The binder covers a patch of β-strands and neighbouring loops on a DUF6916 domain-containing protein from unclassified Acidobacteriota. This surface mixes aromatic and aliphatic side chains with polar and charged ones.

Target: MTERLEKAAFAENLNTKFLLRPDDEHIIELELTKIREVESEPDHEQFALVFHGPANVYLPQRIYPLEHERMGAISLFLVPTGRGENGFIYEAVFNRFIK

Starting design, a helical minibinder of 90 residues: MDLIKEILEEIRKAIEEKRPDKPEAVIDLIEEIVEEKEDEAEDEEELDILRFFASSLFNLVIELEDEEDFYDEVLEFIERLYEKVEKEND

Predicted complex (target, then binder):
Amino acid sequence: MTERLEKAAFAENLNTKFLLRPDDEHIIELELTKIREVESEPDHEQFALVFHGPANVYLPQRIYPLEHERMGAISLFLVPTGRGENGFIYEAVFNRFIK
Amino acid sequence: MDLIKEILEEIRKAIEEKRPDKPEAVIDLIEEIVEEKEDEAEDEEELDILRFFASSLFNLVIELEDEEDFYDEVLEFIERLYEKVEKEND
Repeated sequence: MTERLEKAAFAENLNTKFLLRPDDEHIIELELTKIREVESEPDHEQFALVFHGPANVYLPQRIYPLEHERMGAISLFLVPTGRGENGFIYEAVFNRFIK
Repeated sequence: MDLIKEILEEIRKAIEEKRPDKPEAVIDLIEEIVEEKEDEAEDEEELDILRFFASSLFNLVIELEDEEDFYDEVLEFIERLYEKVEKEND
């Protein structure tokens, strides 16, 4: 149940910005633009959070500590998956087997 | 994908052999294996597969790190994912 609230919590915060602070002097804004459902079977769920980041910063795949005004501190492993018109695109993939 | 199955076997074997005592140590172990495979990758398609797969594993570990049976849950997840990938390759 708590895991489902986490997915739903992200859905309530679509098109909002999650902040990354690589150091005290820099803030990188990542906008949650989409939740993509990859797999939905009775015993297996796979979905991805899609973030859009700025064009002047490239984030290598890594666990990133993010901050959000409503959701608080959330650590996510982000993977660069492409480049859009105005910046880089990243995904955090979740893979859950239901018992 | 044989690459995904190979990585899953390496992670499972390393966890079983080294028996890391903390969730952070498991994260470090998986990160080391994934980074090594990425350094060995020769094309972008292989890198894309590794990156997508790594995201799934690390976010799982982050979700489970507060569980008392963390190791059993991670190993069970790896086994179920390995079986699913194997069946999909038929």

All structures and binding outcomes here come from a computer model, not from measurement. Mutations are always in the binder, and each variant is compared with the parent, the best design so far.

Problem. What happens on mutating serine 55 to aspartate, glutamate 76 to leucine and leucine 81 to valine?

Solution. The variant comes out far behind in the prediction. The model cannot place it reliably. In the parent, Ser55 hydrogen-bonds to the backbone of target Phe77 and Val93, and Leu81 rests on target Phe97. Burying a charge at 55 may be costly, though the effects cannot be separated.

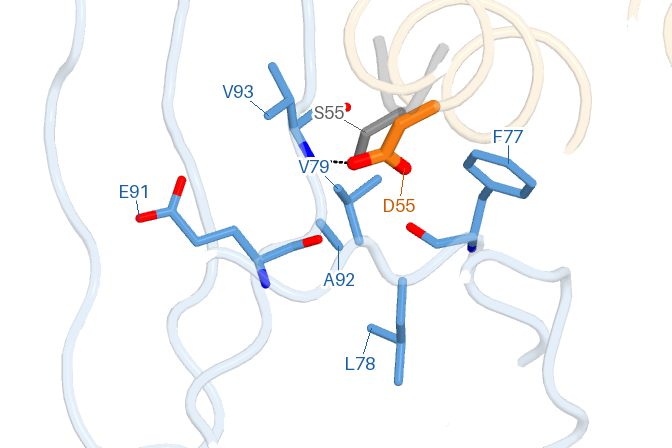
Serine 55 to aspartate near target Phe77 and Val93, with the old side chain gray, the new orange and target residues blue. These views use one predicted model apiece and draw its polar contacts as dashes; the text counts only contacts that most of the models share.

Problem. How does glutamate 38 to aspartate fare with isoleucine 62 to tyrosine?

Solution. The modelled interaction gets weaker, and no dependable arrangement emerges. The shorter aspartate might lose the hydrogen bond to target Gln61, or tyrosine might fit poorly where isoleucine meets target Ile63 and Leu76.

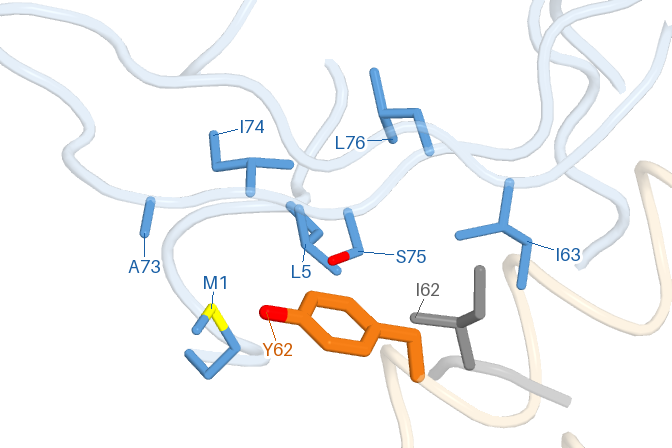
Isoleucine 62 to tyrosine near target Ile63 and Leu76.

Problem. What about phenylalanine 52 to tyrosine with arginine 80 to lysine?

Solution. Predicted binding is about the same, so the parent stays. Tyrosine keeps contact with target Val93 and trades packing on Gln46 for hydrogen bonds to Arg36 and Glu91. Lysine lies against target Phe97, as arginine does. The new bonds may merely replace bonds to water.

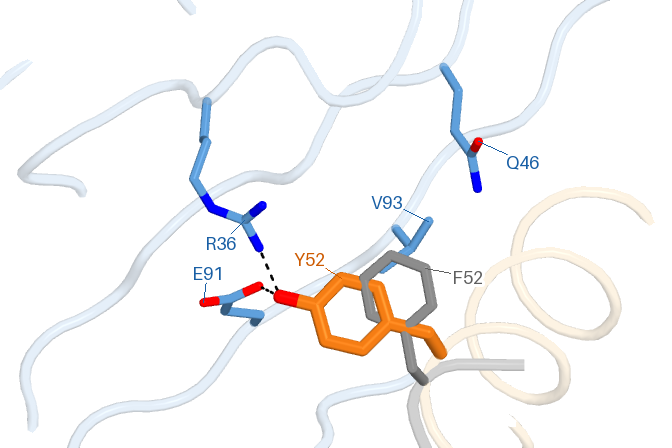
Phenylalanine 52 to tyrosine among target Arg36, Glu91 and Val93.

Problem. What follows from alanine 54 to tryptophan, serine 56 to threonine and isoleucine 62 to glutamine?

Solution. This variant is far less likely to bind, by the model, and its placement is uncertain. The parent's Ala54 only grazes target Phe77, while its Ser56 sits against target Val93 and Asn95. Added bulk could crowd these sites, and polar glutamine may suit target Ile63 and Leu76 poorly.

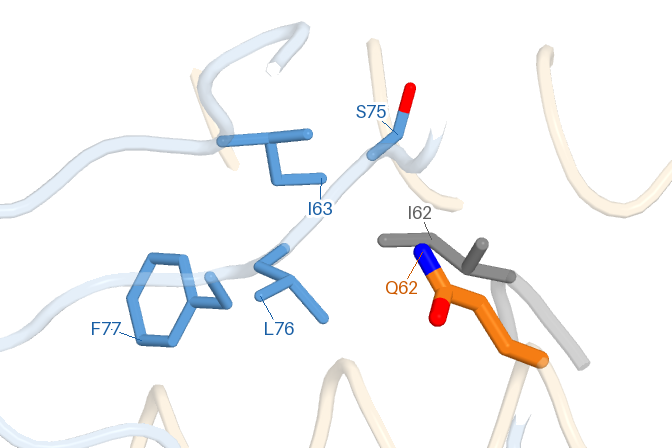
Isoleucine 62 to glutamine beside target Ile63 and Leu76.

Problem. How does the model respond to isoleucine 62 to leucine with phenylalanine 77 to glutamine?

Solution. The pair is predicted to strengthen binding, and the variant becomes the parent. Leucine touches target Ser75 as well as Ile63 and Leu76. Glutamine gives up target Asn95 but stays against Phe97 and hydrogen-bonds to its backbone. Either gain could outweigh binder Ser55 losing its hold on target Val93.

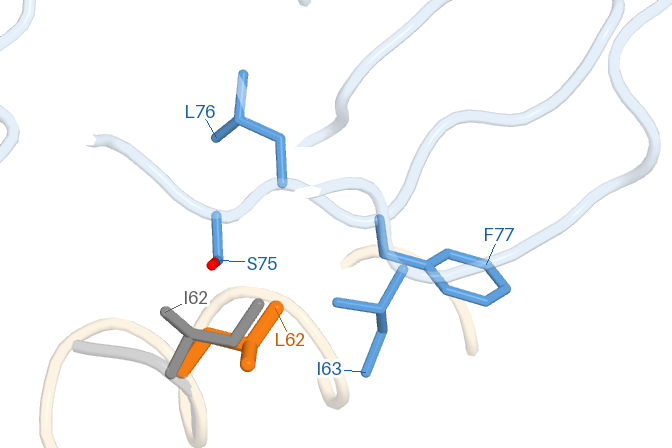
Isoleucine 62 to leucine with target Ile63, Ser75 and Leu76.

Problem. What comes of phenylalanine 52 to arginine, asparagine 59 to tyrosine and leucine 64 to methionine?

Solution. The modelled interaction gets much weaker, leaving no trustworthy structure. The parent's Asn59 hydrogen-bonds to the backbone of target Phe77 and Val93, a bridge that tyrosine probably cannot reproduce. Arginine also replaces a ring lying on target Val93, whereas binder Leu64 has no lasting target contact.

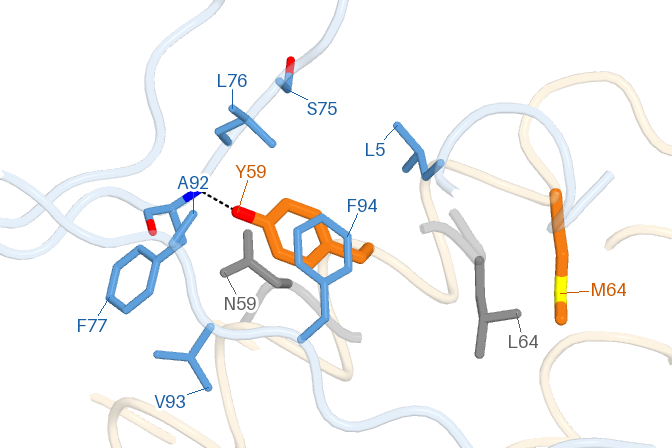
Asparagine 59 to tyrosine and leucine 64 to methionine, with target Phe77, Val93 and Phe94.

Problem. Where does leucine 62 to tyrosine with glutamate 73 to aspartate land?

Solution. It falls behind in the prediction. Tyrosine keeps target Ile63 but loses Ser75 and Leu76, suggesting that a flat ring fits less well than leucine. Aspartate's new salt bridge to target Lys99 and renewed backbone bonds from binder Ser55 apparently do not compensate.

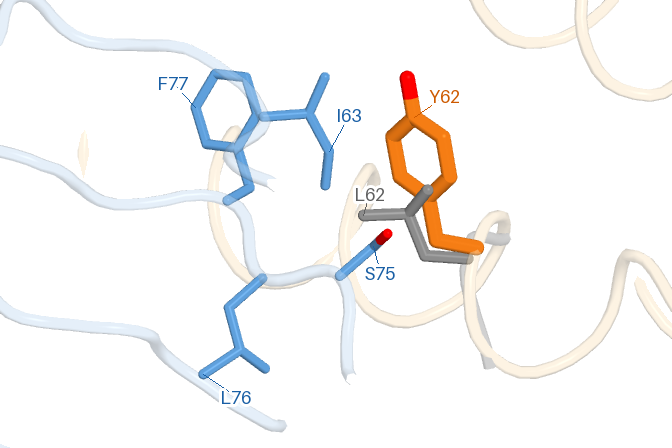
Leucine 62 to tyrosine near target Ile63, Ser75 and Leu76.

Problem. And leucine 62 to lysine with arginine 80 to glutamate?

Solution. These mutations are predicted to weaken binding. Lysine likewise holds only target Ile63. Glutamate still touches target Phe97 but cannot keep arginine's salt bridge to Asp43. Either loss may contribute.

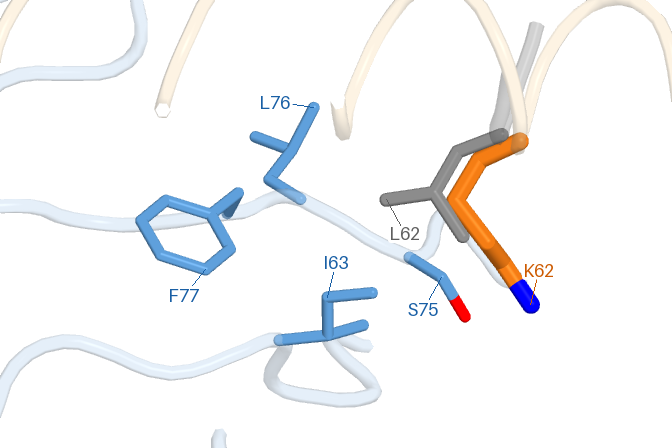
Leucine 62 to lysine near target Ile63, Ser75 and Leu76.

Problem. What is the effect of asparagine 59 to tyrosine with leucine 81 to tyrosine?

Solution. Binding becomes far less likely, by the model, which finds no convincing complex. A second setback with tyrosine at 59 suggests that the small amide's backbone bonds matter, although a ring at 81 could also disturb packing on target Phe97.

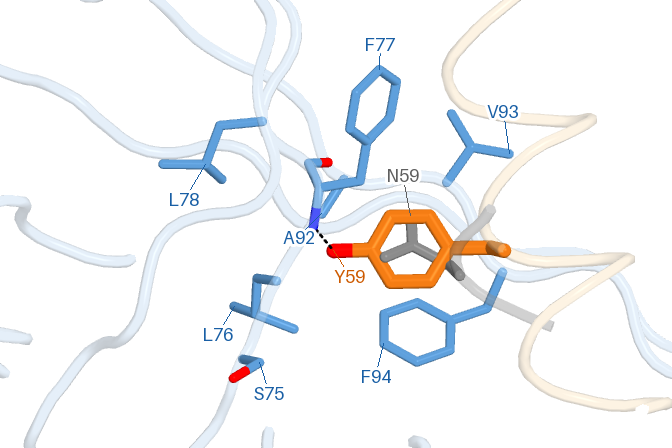
Asparagine 59 to tyrosine beside target Phe77, Val93 and Phe94.

Problem. How does glutamine 77 to isoleucine do alongside lysine 84 to arginine?

Solution. The prediction puts it far behind. Isoleucine cannot make glutamine's hydrogen bond to target Phe97 and hardly reaches that residue. Arginine retains the salt bridges to target Glu39 and Glu41 and adds a hydrogen bond to His44. The visible loss is mainly at 77, but that does not clear arginine.

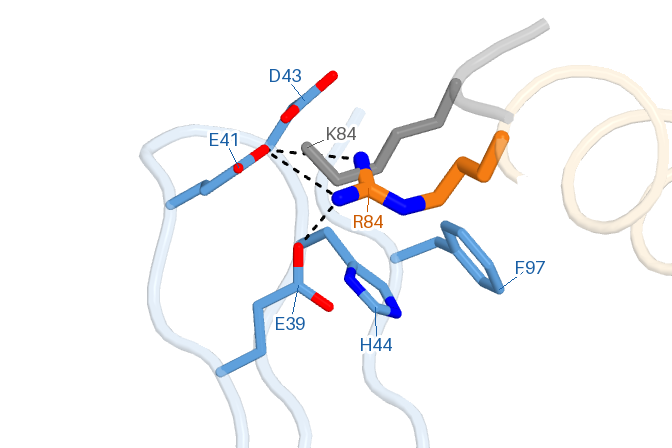
Lysine 84 to arginine among target Glu39, Glu41, His44 and Phe97.

Problem. What results from serine 55 to asparagine with lysine 84 to histidine?

Solution. The modelled interaction holds about level, and the parent is kept. Asparagine adds contact with target Val79 and Val93, bonding to the latter's backbone. Histidine stays against target His44 and Phe97 without lysine's salt bridges. Gain and loss may cancel.

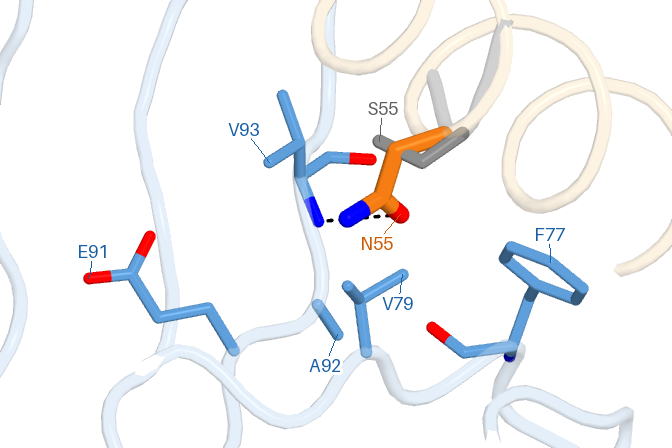
Serine 55 to asparagine near target Phe77, Val79 and Val93.

Problem. What about phenylalanine 58 to tryptophan with lysine 84 to arginine?

Solution. Together they are predicted to weaken binding greatly. Tryptophan lies on target Phe77, as phenylalanine does. Arginine again makes its polar bonds, but here loses packing on target His44 and Phe97. Both variants with Arg84 fare badly, which casts suspicion on it without excluding tryptophan's bulk.

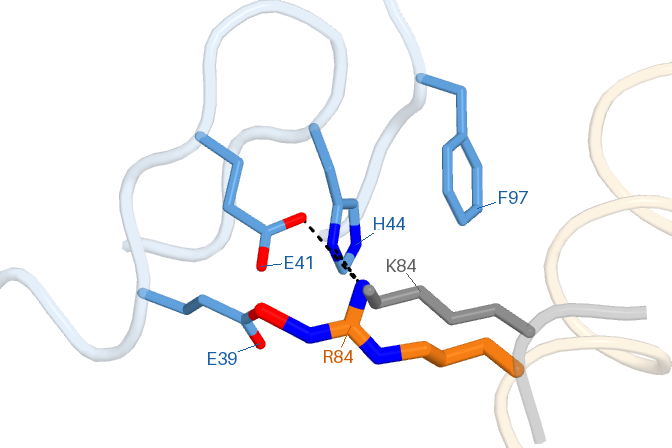
Lysine 84 to arginine with target Glu39, Glu41, His44 and Phe97.

Problem. How does isoleucine 27 to tryptophan fare with arginine 80 to methionine?

Solution. The prediction is roughly a tie, so neither is kept. Tryptophan takes over the contact with target Ile63. Methionine preserves packing on target Phe97 without the salt bridge to Asp43, suggesting that this bridge is dispensable.

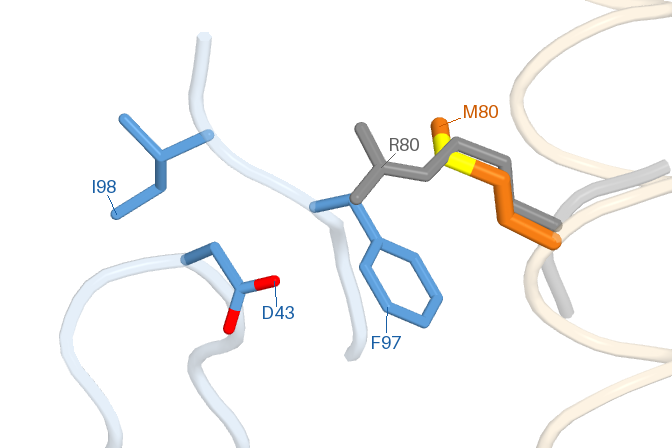
Arginine 80 to methionine beside target Asp43 and Phe97.

Problem. What follows from glutamate 42 to alanine, phenylalanine 52 to leucine and serine 56 to alanine?

Solution. The variant comes out ahead in the prediction and replaces the parent. Leucine reaches target Val79 as well as Val93, and alanine at 56 keeps serine's contacts with target Val93 and Asn95. Loop position 42 has no persistent contact either way. Binder Ser55 regains its backbone bonds and binder Arg51 bonds to target Gln61, so smaller side chains may let the helix settle better.

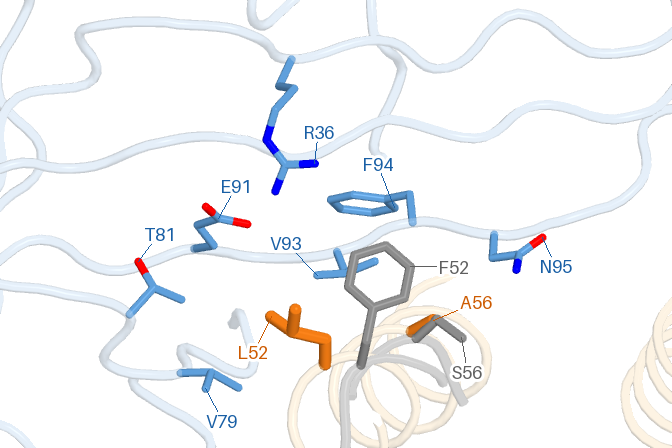
Phenylalanine 52 to leucine and serine 56 to alanine, with target Val79, Val93 and Asn95.

Problem. What happens with asparagine 59 to aspartate and leucine 62 to isoleucine?

Solution. The modelled interaction gets far weaker, with no reliable placement. Isoleucine at 62 is tolerated in the starting design, so aspartate is the likelier cause. It matches asparagine in size but is charged and cannot donate hydrogen bonds to the target backbone.

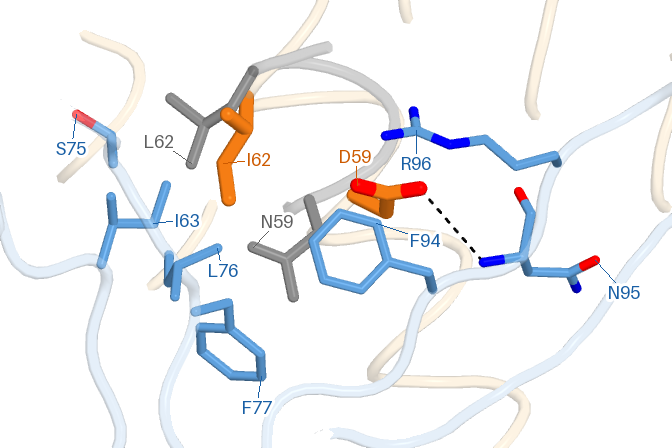
Asparagine 59 to aspartate and leucine 62 to isoleucine, with target Ile63, Phe77 and Phe94.

Problem. Where does glutamate 36 to alanine with phenylalanine 58 to isoleucine land?

Solution. It is more likely to bind, by the model, and both mutations carry forward. Isoleucine keeps target Phe77 and adds Ile63, perhaps because its branched shape fits between them. Position 36 makes no stable target contact before or after, though an indirect contribution is possible.

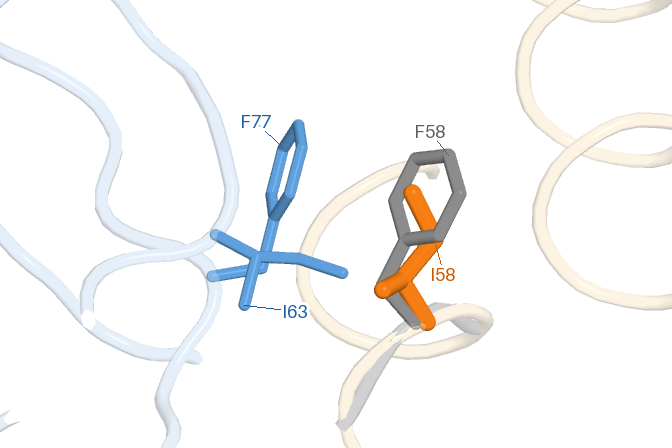
Phenylalanine 58 to isoleucine with target Ile63 and Phe77.

Problem. What comes of leucine 52 to lysine, alanine 56 to leucine and leucine 62 to isoleucine?

Solution. Predicted binding hardly moves, and the parent stands. Lysine still touches target Val93 but approaches the like-charged Arg36, and isoleucine loses target Leu76. Leucine at 56 extends from target Val93 to Gln46 and Asn95, possibly offsetting those costs.

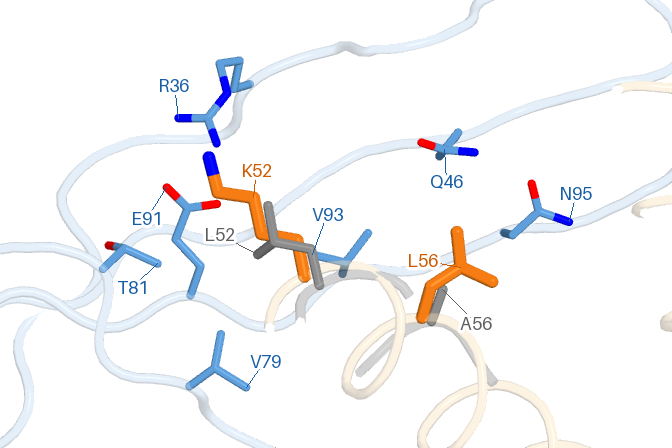
Leucine 52 to lysine and alanine 56 to leucine, with target Arg36, Gln46 and Val93.

The best design overall is that parent, far ahead of the start in the prediction. It carries Ala36, Ala42, Leu52, Ala56, Ile58, Leu62 and Gln77.

Final design: MDLIKEILEEIRKAIEEKRPDKPEAVIDLIEEIVEAKEDEAADEEELDILRLFASALINLVLELEDEEDFYDEVLEQIERLYEKVEKEND

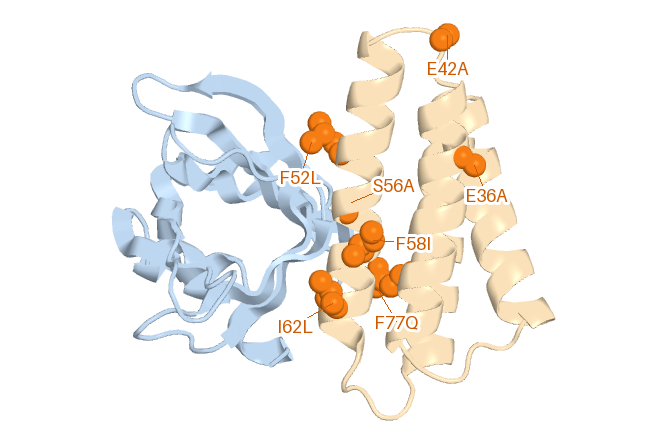
The final complex, with the target pale blue, the binder pale orange and side chains that differ from the start as orange spheres.

The predictions favor a helix that bonds to the backbone of target Phe77 and Val93 through small, neutral polar side chains: asparagine at binder position 59, and serine or perhaps asparagine at 55. Around these they favor aliphatic packing, with binder Ile58 and Leu62 covering target Ile63, Leu76 and Phe77. Positions 52 and 56, over target Val93, tolerate more variety.

On the next helix, the model favors binder Gln77 bonding to the backbone of target Phe97, with binder positions 80, 81 and 84 packed around that residue and lysine at 84 pairing with target Glu41. It disfavors variants with aspartate at 55 or 59, tyrosine at 59, tyrosine, lysine or glutamine at 62, isoleucine at 77, or arginine at 84. Each of these lessons is an inference from mutations made in combination.